Designing a minibinder for a carboxymuconolactone decarboxylase-like protein

Let us begin with a methionine. It sits on a helix of our target, a carboxymuconolactone decarboxylase-like domain-containing protein from Lactobacillales, and offers a flexible, oily side chain in a site with many charged and polar residues. Facing it is a 90-residue minibinder. Nobody has measured binding here; every structure and outcome comes from a computer prediction.

Here is the target: MDKYEHGLKIREAVIGKEASQLVSDSLSDIAPILNQKTLLAFDEAESRSILTMQQREMITITTLLTQGDTTGQLRIHIQGALNVGLKRDEIVETFIHCLPYVGFPRVLNAISVAKEIFSKK

And here is the starting binder: SELDKLSVRELEVEVYAAANEIKESNDDNDEVKEFVTEIVDQVREQAQGDETARRKAYKNARKALSQIAANPGKLSKDEADKLIRMVKGQ

Computed backbone of the complex, before any changes:
Amino acid sequence: MDKYEHGLKIREAVIGKEASQLVSDSLSDIAPILNQKTLLAFDEAESRSILTMQQREMITITTLLTQGDTTGQLRIHIQGALNVGLKRDEIVETFIHCLPYVGFPRVLNAISVAKEIFSKK
Amino acid sequence: SELDKLSVRELEVEVYAAANEIKESNDDNDEVKEFVTEIVDQVREQAQGDETARRKAYKNARKALSQIAANPGKLSKDEADKLIRMVKGQ
């Protein structure tokens, strides 16, 4: 399995096949090299193998929260956190834990996105 | 040619990929989606130990997911209980 196929399998395991395909579709016409680099990033992260998928997804949503202006990616990765078995209260507590380091506005925005994702069926 | 050939890391990926695919293929069946979510919850709990325990948990979960995928519309309470016991290694 080449590194792009492996990266795709990892992305699908985290964010799901439909969301993974939407990412590819959104990039393949305008920035195909960016889609390729995204797949390599998933391949490289899994190849290191020290962190579990839950740990990696918890870190991912924390870094997206910290950056801000990441609502689209945060939606995808909060669902990814649920997919790999993080509980709703674990996701909420992860964001609350960030409060002394990132401040109220970023945490409140992340909680709002989490509520949106949790309300979906 | 079985799950025994896969590393613990590869097994973990297979479990979550299979779980996502079943849920996506059964988007209009809340019972199947909820049950797959329960399998994911249980495998996470069972995979808390050393590499041997993690490997066993992921193998059992992947087998349970294969049975769900084969007959998604036929999940009786007894069959659901059997699959949970499989994931627990019972």

That methionine is target M53. The binder's first helix lies against it and against the target stretch from K9 to E18, while its second helix passes target G85 and K87. Each variant is made from, and compared with, the best design so far, which we will call the reference. Mutations are always in the binder.

We start with R to A at position 44, and the variant ranks higher. On the second helix, the arginine makes a hydrogen bond to the backbone of target G85 and a salt bridge with target E90. Alanine gives these up and simply rests against G85, and binder Y16 also loses its hydrogen bond to target Q54. The contacts alone do not explain the gain, though a small side chain may let the helix settle more comfortably. This variant becomes the reference.

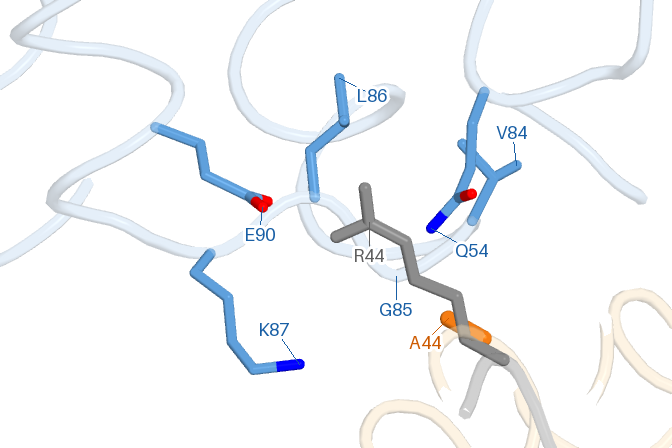
R to A at position 44 near target Q54, G85 and E90, with the old side chain in gray, the new one in orange and target residues in blue. Here and below, any dashes link polar atoms that lie close in one sampled model; the description keeps to bonds found in a majority of the models.

Next comes E to K at position 24, which ranks far lower. The glutamate, on the first helix, lies against target G16, K17 and E18 and hydrogen bonds to the backbone of the latter two. With lysine, the model cannot place the binder reliably. Swapping the charge might look attractive beside acidic E18, but backbone NH groups need an acceptor, and lysine is a donor. That mismatch is a likely cause.

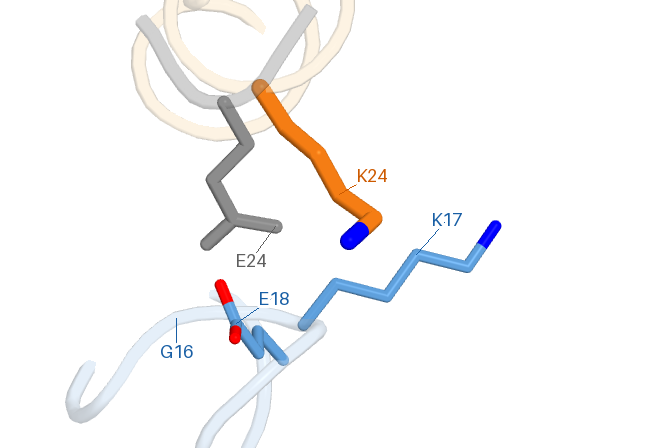
E to K at position 24, with target G16, K17 and E18.

Now take three mutations together: E to V at position 12, N to F at position 20 and E to R at position 24. The variant ranks far lower, and its docking is uncertain. In the reference, binder E12 contacts target M53, binder N20 hydrogen bonds to the backbone of target E12 and A13, and binder E24 holds the backbone just beyond. Valine and phenylalanine side chains cannot hydrogen bond, and arginine is a poor substitute for an acceptor. Any of these could be responsible.

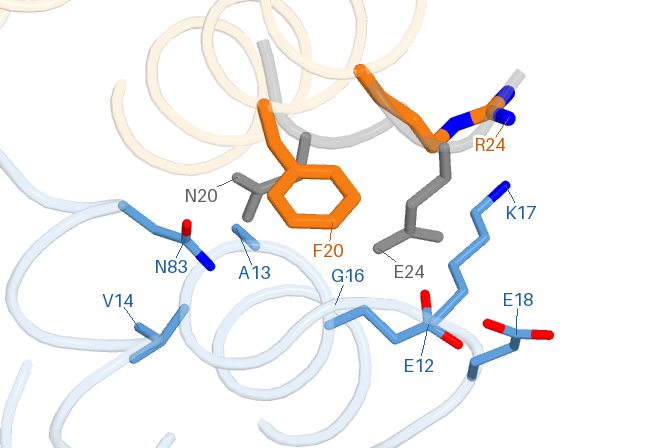
N to F at position 20 and E to R at position 24, with target E12, A13, G16, K17, E18 and N83.

With A to L at position 17, the design ranks higher. This first-helix alanine touches only target A13, whereas leucine reaches target K9 and E12 as well. Those residues have charged tips, but their stems are hydrocarbon, and leucine plausibly covers that surface. Elsewhere, some backbone hydrogen bonds from binder R9 and E12 disappear, while binder K23 finds target N83 and binder E45 pairs with target K87. We carry L17 forward.

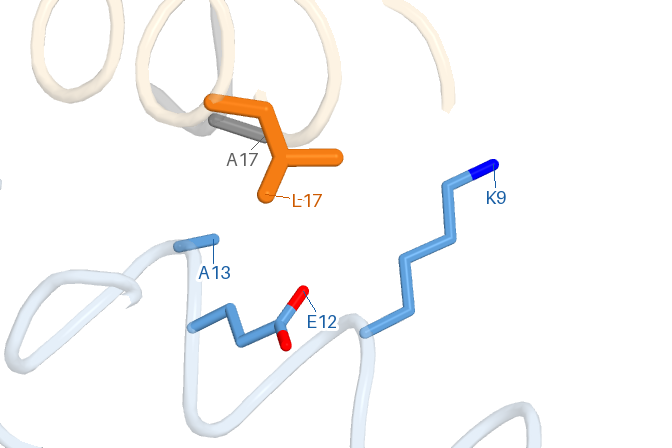
A to L at position 17, with target K9, E12 and A13.

Suppose we combine L to A at position 17, N to D at position 20 and K to R at position 33. This ranks far lower, with no dependable binding geometry. Returning to alanine removes the leucine's extra reach, although earlier designs dock with alanine there. Binder K33, on the second helix, only grazes target K121. Suspicion therefore falls on aspartate, which cannot donate hydrogen bonds as N20 does and brings negative charge near target E12, but this variant does not isolate it.

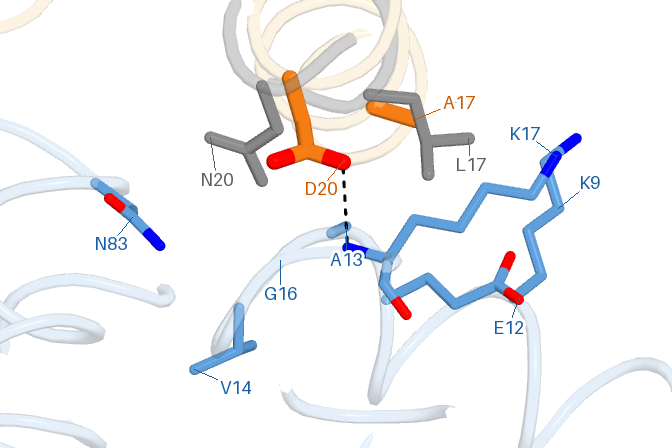
N to D at position 20 and L to A at position 17, with target K9, E12, A13, G16 and N83.

Changing Y to M at position 16 gives a variant that ranks far lower. The tyrosine, midway along the first helix, sits against target A13, M53 and V84 and hydrogen bonds to the V84 backbone. Methionine touches the same residues but cannot make that bond. So being hydrophobic is apparently not enough: the hydroxyl, the rigid ring or both seem to matter.

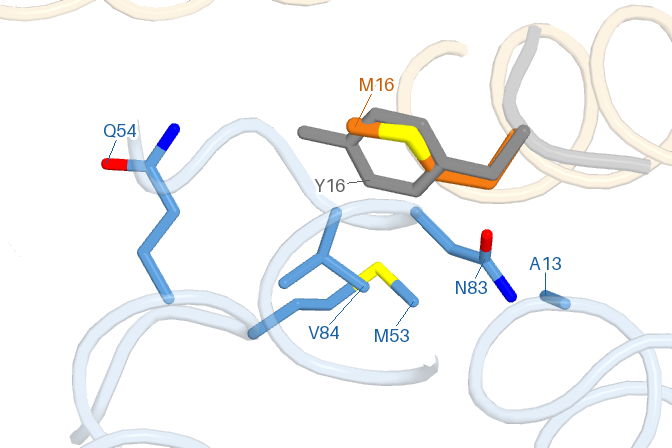
Y to M at position 16, with target A13, M53, Q54 and V84.

What about R to H at position 9? It ranks about level with the reference. Early in the first helix, the arginine forms a salt bridge with target E46 and touches target S49, but also sits near the positive charge of target R56. Histidine drops both the attraction and the repulsion, keeps touching S49 and hydrogen bonds to its backbone. The exchanges may roughly cancel, and R9 stays.

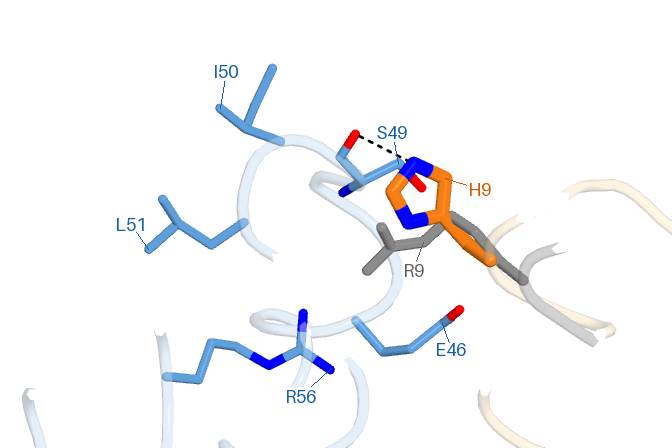
R to H at position 9, with target E46, S49, L51 and R56.

We turn to E to W at position 14, and this one ranks far lower. The first-helix glutamate forms a salt bridge with target K9. Once tryptophan replaces it, the prediction no longer settles on a trustworthy complex. The lost charge pair could explain that, as could the bulk of the new ring.

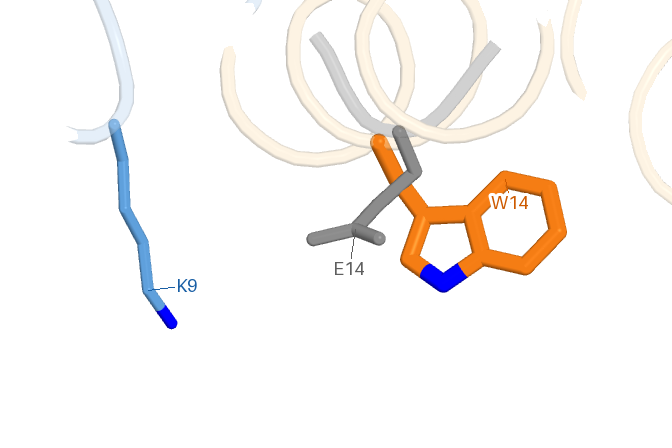
E to W at position 14, with target K9.

The variant with L to M at position 17 ranks lower. Both side chains lie against target K9, E12 and A13, so the contacts do not tell them apart. Perhaps branched leucine fills this patch more snugly than slender, flexible methionine, while still reaching farther than alanine. Leucine remains.

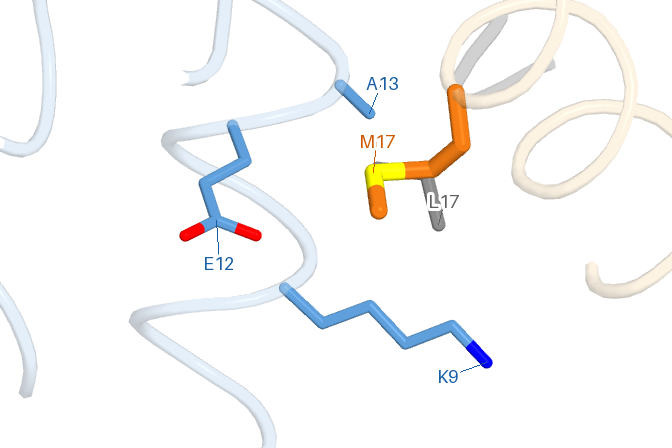
L to M at position 17, with target K9, E12 and A13.

On the second helix, D to V at position 41 ranks higher. The aspartate pairs with target K87 in the starting design, but in the present reference it only brushes K87 and G85. Valine makes firmer contact with K87, presumably along its hydrocarbon stem, and binder E12 gains a hydrogen bond to target Q54. A charge that is doing little seems worth trading for close contact. V41 joins the reference.

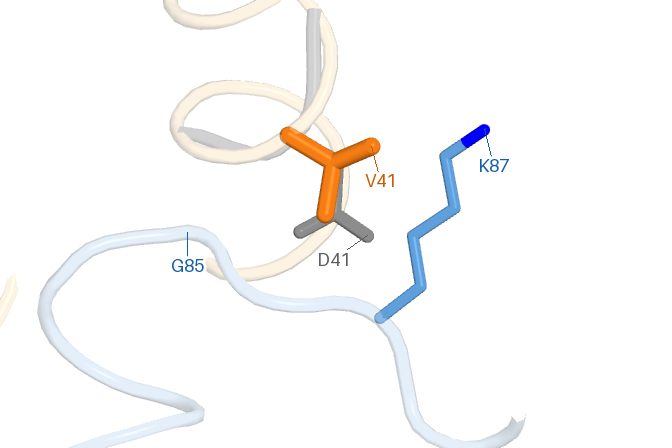
D to V at position 41, with target G85 and K87.

Consider F to L at position 35, Q to L at position 46 and L to V at position 75. Together they rank higher. The first two are on the second helix and the other is in a loop, and none touches the target consistently, before or after. Yet the interface shifts: binder V13 takes over from binder E12 against target M53, binder V41 reaches target G85, and binder A44 reaches target Q54. The effect may come through the binder's own fold, and we cannot credit any single mutation. All three are kept.

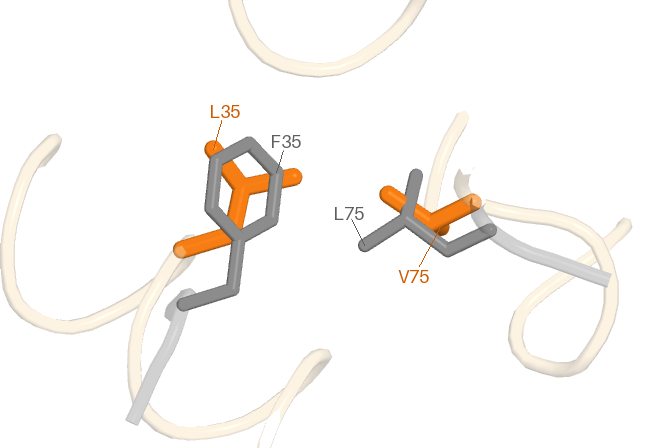
F to L at position 35 and L to V at position 75, with no target residue close enough to be drawn.

Then we have V to Q at position 41, D to A at position 78 and I to V at position 84, which leave the ranking essentially unchanged. Glutamine lies against target G85 and K87 just as valine does, and binder E45 pairs with K87 again. The other two positions, on the fourth helix, make no lasting target contact. Position 41 may therefore accept more than one uncharged side chain, although the accompanying mutations blur that reading. The reference stands.

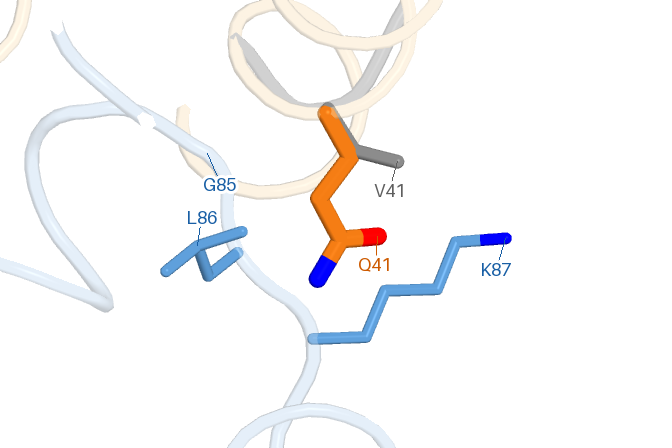
V to Q at position 41, with target G85, L86 and K87.

Another variant carries R to S at position 9, K to R at position 23 and E to A at position 38. It ranks lower. Serine hydrogen bonds to target E46 and S49, but gives up the salt bridge and the arginine's bond to the backbone of target L51. R23 still bonds to target N83, now through its backbone, and position 38 stays clear of the target. Binder Y16 also loses its bond to target V84, and binder V13 leaves target M53. Those shifts may account for the drop, whichever mutation causes them.

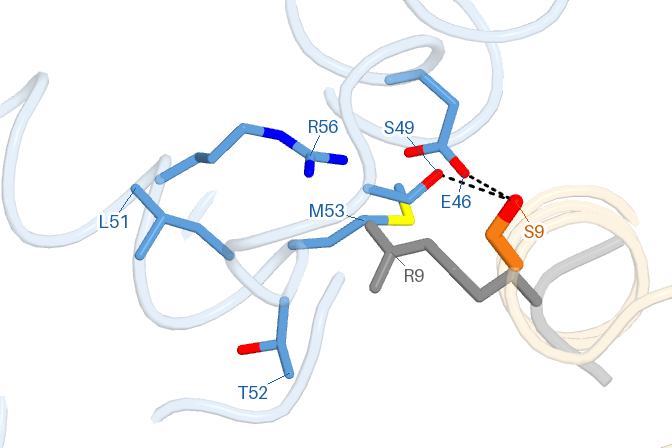
R to S at position 9, with target E46, S49, L51 and R56.

Now for N to Q at position 20, which ranks far lower. Glutamine has the same amide as asparagine, on a chain one carbon longer. It still touches target G16 and N83, and even hydrogen bonds to N83, but the bonds to the backbone of target E12 and A13 are gone. Binder V13 also slips off target M53. Backbone atoms have little freedom to move toward a partner, so the length of this side chain appears to matter greatly.

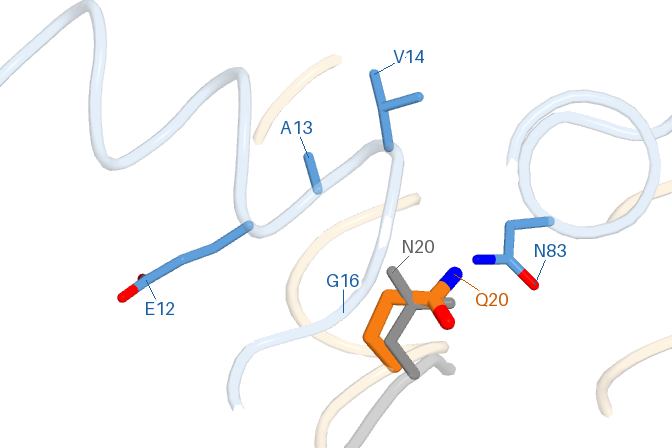
N to Q at position 20, with target E12, A13, G16 and N83.

Put together R to F at position 9, D to N at position 30 and A to R at position 47, and the design ranks lower. Phenylalanine lies against target I10, E46 and M53 but has none of the arginine's polar bonds. On the second helix, N30 has less contact with target K121 than the aspartate does. R47 keeps touching target T52 and adds contact with target Q54 and a salt bridge to target E90, while binder Q48 leaves T52. The new contacts apparently do not make up for the losses, though we cannot apportion the blame.

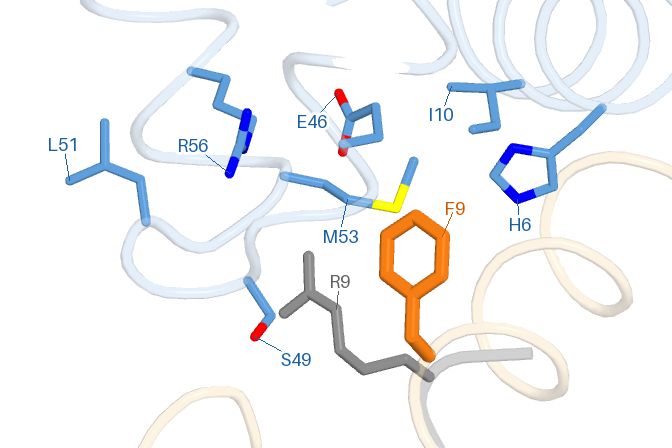
R to F at position 9, with target I10, E46, S49, M53 and R56.

A to Y at position 44 produces a variant that ranks lower. Tyrosine keeps the alanine's contacts with target Q54 and G85 and adds target L86, but binder A47 and Q48 both come away from target T52. The ring may prop the second helix off the surface. That would fit arginine also doing less well than alanine here.

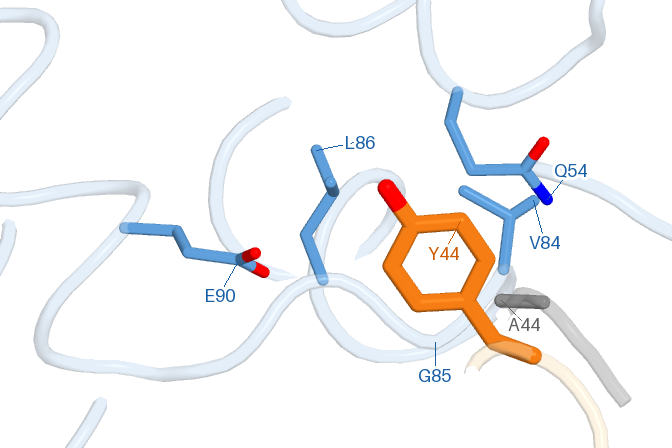
A to Y at position 44, with target Q54, G85, L86 and E90.

The best design overall, then, combines L17, L35, V41, A44, L46 and V75. It ranks far higher than the start, and its interface is predicted with confidence.

Its sequence is: SELDKLSVRELEVEVYLAANEIKESNDDNDEVKELVTEIVVQVAELAQGDETARRKAYKNARKALSQIAANPGKVSKDEADKLIRMVKGQ

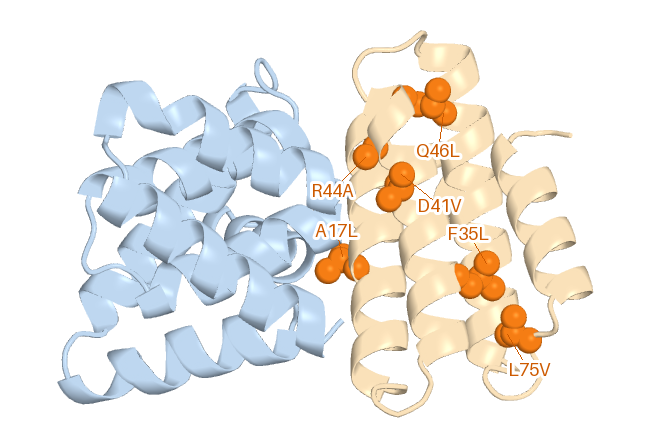
The final complex, with the target in pale blue, the binder in pale orange and the side chains that differ from the start as orange spheres.

So what does this target want? The predictions favor an interface carried by the binder's first helix. They favor tyrosine at position 16, against target A13, M53 and V84, and leucine at 17, across target K9, E12 and A13. They favor the short amide of asparagine at 20 and glutamate at 24, both bonding to target backbone, and glutamate at 14 opposite target K9. Position 9 accepts arginine or histidine. On the second helix, they favor a small residue at 44 and an uncharged one such as valine at 41, with L35, L46 and V75 retained as a set away from the interface.

The things to avoid, by the same predictions, are bulk at 44, a positive charge at 24, tryptophan at 14, a longer amide at 20, and methionine at 16 or 17. Here, preserving backbone hydrogen bonds and a close fit seems to count for more than adding a salt bridge or a larger side chain.